# Shaping a nanobody against a four-helix bundle

Our starting design is a 125-residue nanobody that rests its three CDR loops and part of its framework against the helices of the target, a four-helix bundle protein from Chryseobacterium.

Starting design: QVQLQESGGGLVQAGGSLRLSCTTSGFTRDLEFMSWFRQAPGEEREFVGAIDVEDGTTYYADSVKGRFTISRDNAKNTFYLQMNSLKTEDTAVYYCAAVTWELPDISDPDGYDYWGQGTQVTVSS

Target: MSRDCTELEAWMEGKKLVSLAYILTTSFPKKELSGLANQVRRIATSVPLNIAEGYERRTSKDDALQFLHTAQESLCELETKFCIALDQKYVSKVNFEMISKKIHLSKKLTSGFINYYKKTENEKFRTII

Computed backbone of the complex, before any changes:
Amino acid sequence: MSRDCTELEAWMEGKKLVSLAYILTTSFPKKELSGLANQVRRIATSVPLNIAEGYERRTSKDDALQFLHTAQESLCELETKFCIALDQKYVSKVNFEMISKKIHLSKKLTSGFINYYKKTENEKFRTII
Amino acid sequence: QVQLQESGGGLVQAGGSLRLSCTTSGFTRDLEFMSWFRQAPGEEREFVGAIDVEDGTTYYADSVKGRFTISRDNAKNTFYLQMNSLKTEDTAVYYCAAVTWELPDISDPDGYDYWGQGTQVTVSS
Repeated sequence: MSRDCTELEAWMEGKKLVSLAYILTTSFPKKELSGLANQVRRIATSVPLNIAEGYERRTSKDDALQFLHTAQESLCELETKFCIALDQKYVSKVNFEMISKKIHLSKKLTSGFINYYKKTENEKFRTII
Repeated sequence: QVQLQESGGGLVQAGGSLRLSCTTSGFTRDLEFMSWFRQAPGEEREFVGAIDVEDGTTYYADSVKGRFTISRDNAKNTFYLQMNSLKTEDTAVYYCAAVTWELPDISDPDGYDYWGQGTQVTVSS
């Protein structure tokens, strides 16, 4: 009940992104099952995992921020891997447009979460002084 | 009973316009995506365009981009496909399709749970 709605939204969108990544990689060539498809699925899964871990460690702002930054790095890597998939014609242009938009939504939500922690930490430090 | 019903198909001259409608009923949960597919005789169903029902974002196949527009009337549970600058290549049966659970591969017909009966669009030269 007292959970931060921004954290819930970022985690939920991350899970949707994982599901979409699994669906879109199903059509990759069989040779990519242990290659690019596997890599996409692993990096997509790390997004909601790191968001959840950041929330679990919220009593340490530095720890929370570390996990959220890792989620951001994973989102950038995921986007790059889908760019590669598009270049190889493993994903259609329209599906790439869709997942690119969902990746950017997750980046926006995670960035808002990061900025919230940074602002709160800075204000607490200033107040003590 | 969940139903999708297309209407608005017909015969039109090349360069003309048509608007297709897809009326939805009987859904117990919100749609995630609604998409238009088309099928010419002897061909597989081809993705035309989609709308993300949550945020209104639209996506189009390259063959129709700039000519076709998808829109929604929330009050009537109706989706539209406005087709402009029609070509003879646009002749097909047009289907609306929807999904309620997860984001689909929007270009794959197998990603959609619900289908209309189709409406014929014929573009004459």

Every structure and every shift in binding here comes from computation, not measurement. Residues are numbered sequentially along each chain, not by an antibody scheme.

The binder's Phe33, Phe47, Tyr59 and Ile106 gather around the target's Val94 and Met98. In CDR2, Asp52, Glu54 and Asp55 form salt bridges with target Lys102, Lys16 and Lys101, respectively. Each new design is built on the best so far, the incumbent.

## 1. L103R

True or false: L103R, in CDR3, makes the nanobody a weaker binder.

Prediction: True, it becomes far weaker.

Leu103 lies against the target's Leu20 and Lys102; with arginine, no reliable pose emerges. A positive charge probably suits neither the greasy leucine nor the positive lysine.

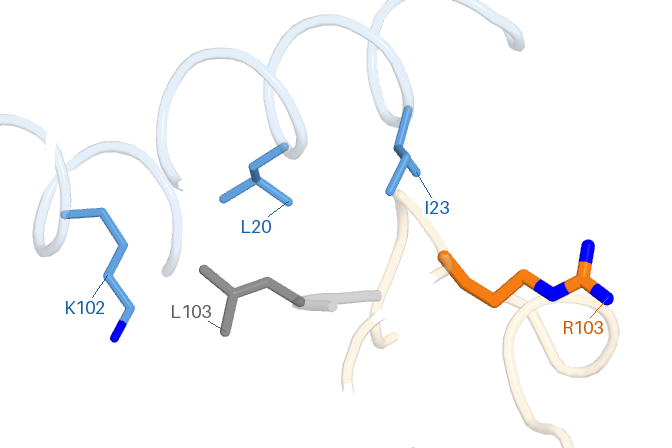
L103R overlaid on the earlier pose, with the old side chain gray, the new one orange, and target Leu20, Ile23 and Lys102 blue. Here and below, any dashes link polar atoms that lie close in one sampled model; only those that persist from model to model count as bonds in the text.

## 2. D105W

Does D105W, in CDR3, sacrifice binding strength?

Prediction: Yes, a great deal of it.

Asp105 touches target Leu24 and hydrogen-bonds to target Asn95. The tryptophan design cannot be placed with confidence, perhaps because a bulky ring cannot reproduce that compact polar contact.

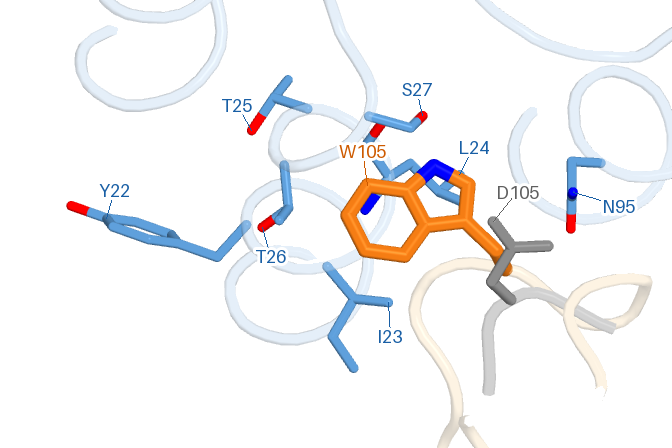
D105W overlaid on the earlier pose, near target Ile23, Leu24, Ser27 and Asn95.

## 3. Y59F

Does the Y59F design, altered in CDR2, outperform the incumbent at binding?

Prediction: No, it underperforms.

Tyr59 meets the target's Val94, Glu97 and Met98. Phenylalanine, lacking the hydroxyl, keeps the last two but trades Val94 for target Lys101, possibly a poorer seat for the ring. The starting design remains the incumbent.

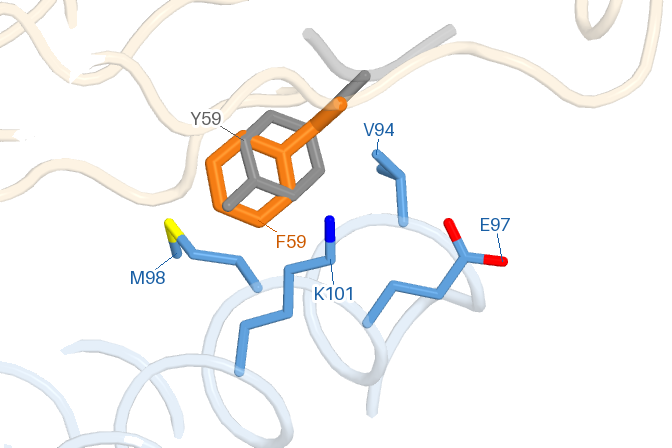
Y59F beside target Val94, Glu97, Met98 and Lys101.

## 4. D108K

True or false: D108K, in CDR3, weakens binding.

Prediction: False, binding becomes stronger.

Asp108 has no lasting contact with the target, whereas lysine hydrogen-bonds to target Ser27. Its longer reach plausibly accounts for the gain. We carry D108K forward.

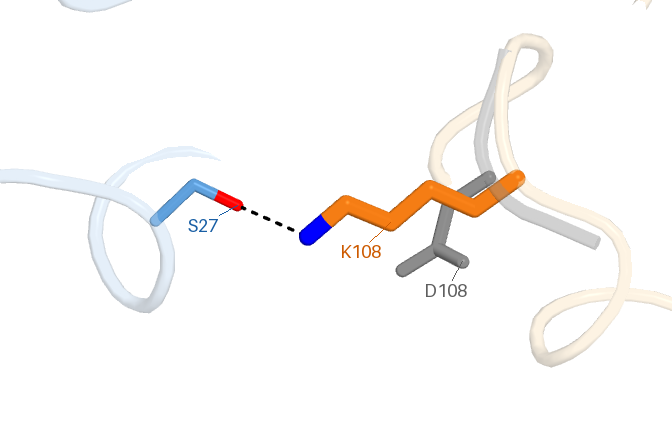
D108K beside target Ser27.

## 5. I106L and S107T

Do I106L and S107T, together in CDR3, sacrifice binding strength?

Prediction: No, strength improves.

Like isoleucine, Leu106 nestles against target Val94 and Met98 and makes a backbone hydrogen bond to target Asn95. Thr107 loses serine's hydrogen bond to that asparagine, only grazing it and target Ser92 and Val94. These contacts do not explain the gain, and neither substitution can be credited alone. Both join the incumbent.

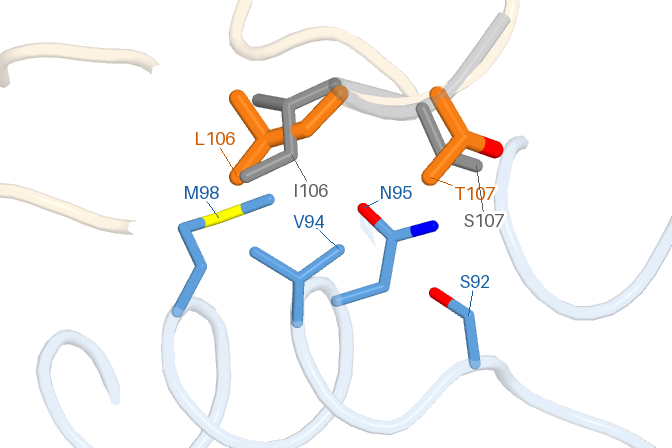
I106L and S107T beside target Ser92, Val94, Asn95 and Met98.

## 6. L103G

Does the L103G design bind better than the incumbent?

Prediction: No, it binds less well.

Leucine's packing against target Leu20 and Lys102 gives way to a faint brush with target Leu20 and Ile23. The binder's Glu102 gains contact with target Lys16, apparently too little to replace the missing side chain.

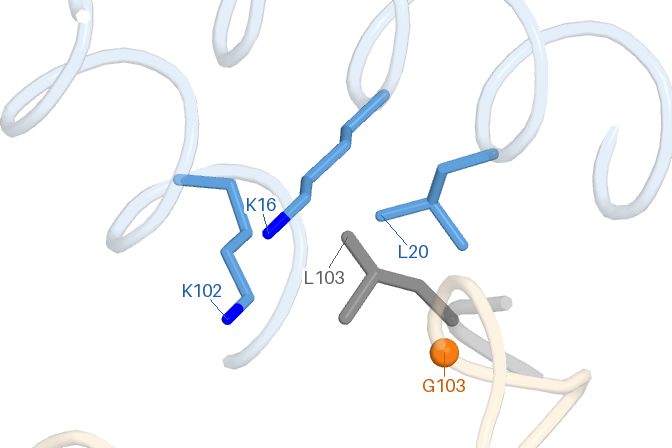
L103G beside target Lys16, Leu20 and Lys102.

## 7. E32G

True or false: E32G, in CDR1, makes a weaker binder.

Prediction: False; binding barely shifts.

Glu32 forms a salt bridge with target Lys16, while glycine makes no persistent contact. The bridge seems dispensable, as can happen when water competes for the charges. With no gain, the incumbent keeps Glu32.

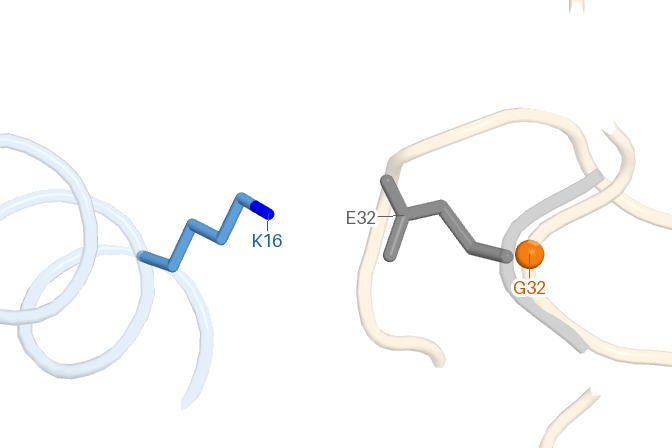
E32G beside target Lys16.

## 8. T57D

Does T57D, in CDR2, cost binding strength?

Prediction: No, strength is roughly preserved.

Aspartate keeps threonine's contact with target Lys101 and adds a salt bridge to it. The binder's Tyr59 also meets that lysine, and its Asp55 pairs with target Lys102. The cost of stripping water from charges may offset these additions. The incumbent stands.

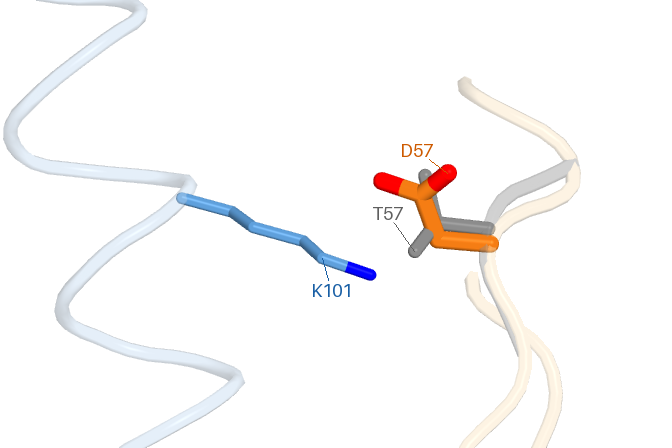
T57D beside target Lys101.

## 9. L103K

Does the L103K design outperform the incumbent at binding?

Prediction: No, it falls far short.

Lysine still lies against target Leu20 and Lys102, as leucine does, but brings its positive charge close to the latter's. Repulsion is a likely cause, consistent with the arginine result. The bridge from binder Glu32 to target Lys16 also disappears.

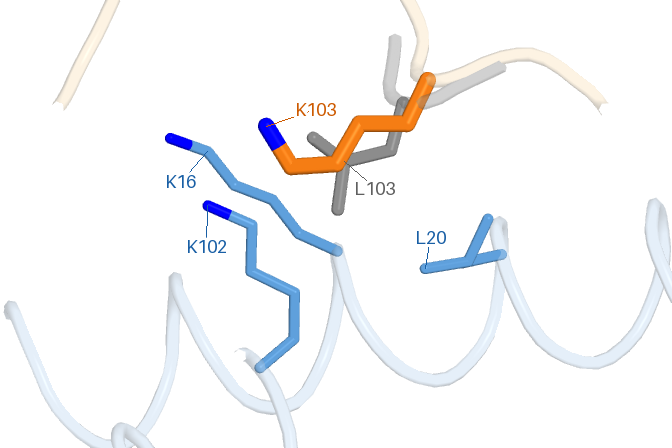
L103K beside target Lys16, Leu20 and Lys102.

## 10. D105Y

True or false: D105Y weakens the nanobody's hold on the target.

Prediction: True, and by a wide margin.

Aspartate contacts target Leu24 and Asn95, but tyrosine yields no trustworthy pose to inspect. As with tryptophan, we can only infer that a large aromatic group is a poor stand-in for a short acid here.

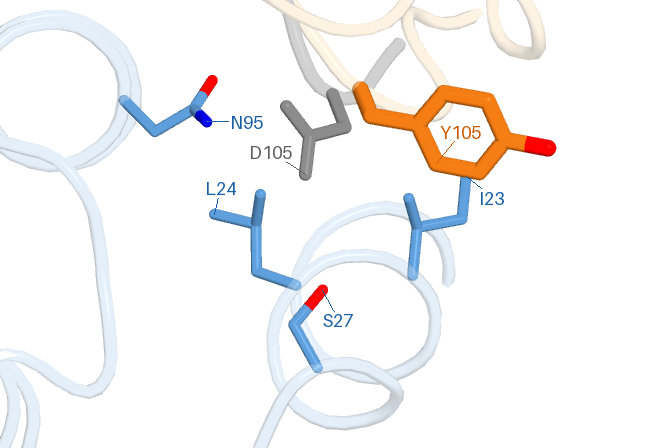
D105Y overlaid on the earlier pose, near target Ile23, Leu24, Ser27 and Asn95.

## 11. E102D

Does E102D, in CDR3, sacrifice binding strength?

Prediction: No, strength stays about level.

The binder's Glu102 leans on target Ile23; the shorter aspartate just skims target Ser19. Neither contact appears decisive, and the incumbent is unchanged.

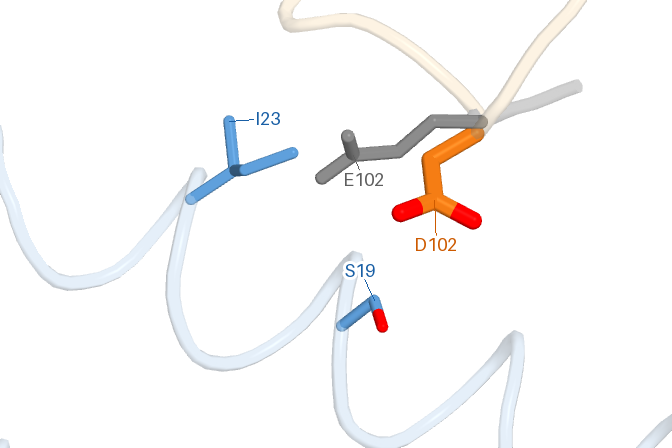
E102D beside target Ser19 and Ile23.

## 12. E32D and D105Q

Does a design with E32D and D105Q bind better than the incumbent?

Prediction: No, it binds far less well.

Asp32 loses glutamate's bridge to target Lys16. Gln105 stays against target Leu24 but hydrogen-bonds to the target's Ile23 backbone instead of its Asn95. Since E32G loses the same bridge harmlessly, suspicion falls on D105Q, though no design isolates it.

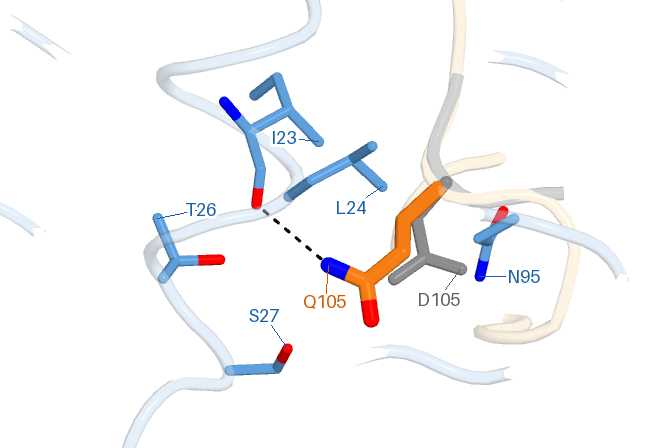
D105Q beside target Ile23, Leu24 and Asn95.

## 13. T57V

True or false: T57V makes the nanobody a weaker binder.

Prediction: False; binding hardly moves.

Valine resembles threonine in shape and likewise rests on target Lys101, suggesting that the hydroxyl matters little. We keep Thr57.

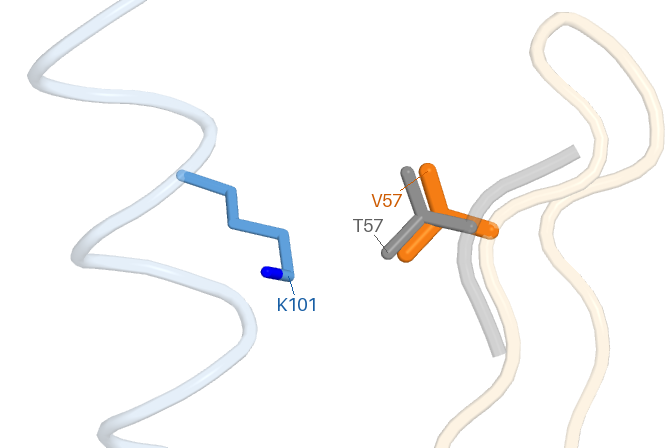
T57V beside target Lys101.

## 14. F33D and L103W

Do F33D in CDR1 and L103W in CDR3 together sacrifice binding strength?

Prediction: Yes, the loss is large.

In the incumbent, Phe33 covers target Met98, and Leu103 meets target Leu20 and Lys102. The new design has no dependable pose, and this pair alone cannot tell us which substitution is responsible. The incumbent stays.

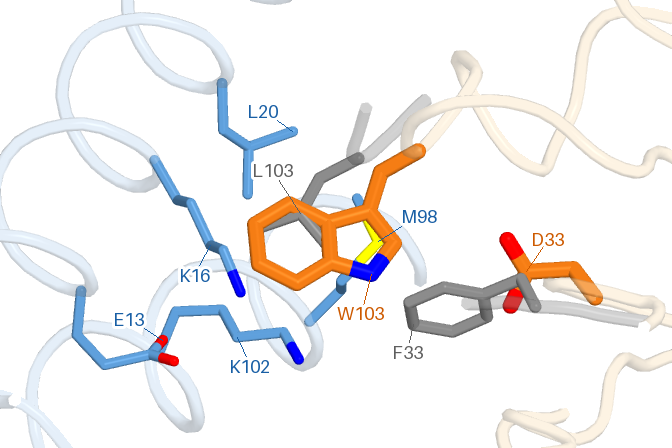
L103W and F33D overlaid on the earlier pose, near target Lys16, Leu20, Met98 and Lys102.

## 15. L103W

Does the design with L103W alone outperform the incumbent at binding?

Prediction: Yes, it outperforms.

Tryptophan keeps leucine's contacts with target Leu20 and Lys102 and extends to target Glu13, Lys16 and Leu17. The binder's Phe33 also gains contact with target Lys102. The broad, uncharged ring probably fills this site more fully, and we keep it. The previous design's loss therefore points to F33D, which replaces an aromatic partner for target Met98 with a charge.

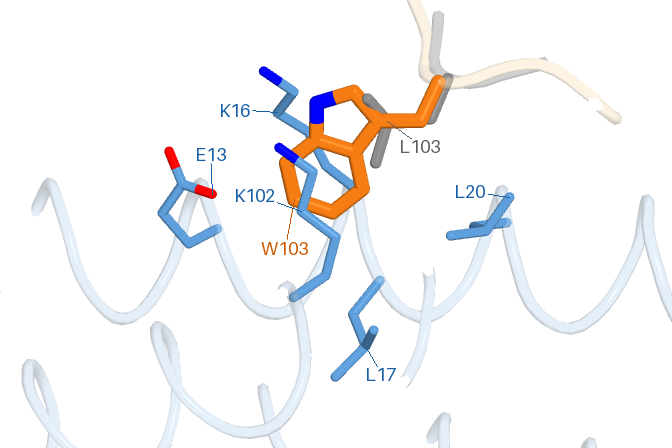
L103W beside target Glu13, Lys16, Leu17, Leu20 and Lys102.

## What this target wants

The best design carries L103W, I106L, S107T and D108K. It has a confidently modelled interface and is predicted to bind far better than the start.

Final design: QVQLQESGGGLVQAGGSLRLSCTTSGFTRDLEFMSWFRQAPGEEREFVGAIDVEDGTTYYADSVKGRFTISRDNAKNTFYLQMNSLKTEDTAVYYCAAVTWEWPDLTKPDGYDYWGQGTQVTVSS

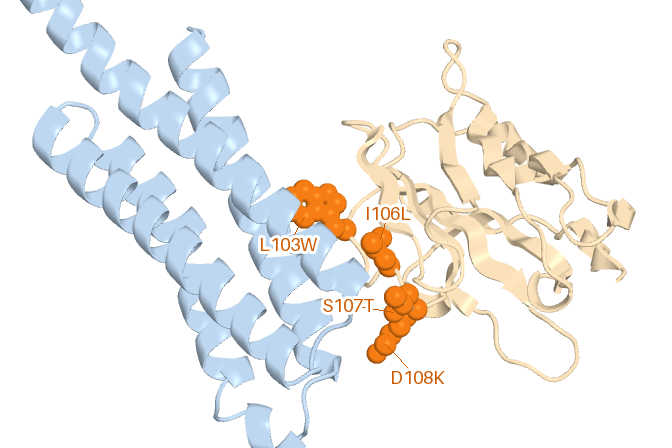
The whole final complex, with the target pale blue, the binder pale orange, and side chains that differ from the start as orange spheres.

The predictions favor a large, uncharged side chain at binder position 103, with tryptophan the best of those tried. They favor a short acid at 105 facing target Asn95, lysine at 108 reaching target Ser27, and Leu106 with Thr107 as a pair. Around target Met98, they support keeping the binder's Tyr59 and, by inference, its aromatic Phe33.

Binder positions 32, 57 and 102 tolerate the single substitutions tried, and an extra salt bridge need not improve predicted binding. The binder's Asp52 and Asp55 still pair with target lysines, though their importance is untested. The choices to avoid in the binder are positive charge or glycine at 103, bulky aromatics and probably glutamine at 105, phenylalanine at 59, and probably an acid at 33.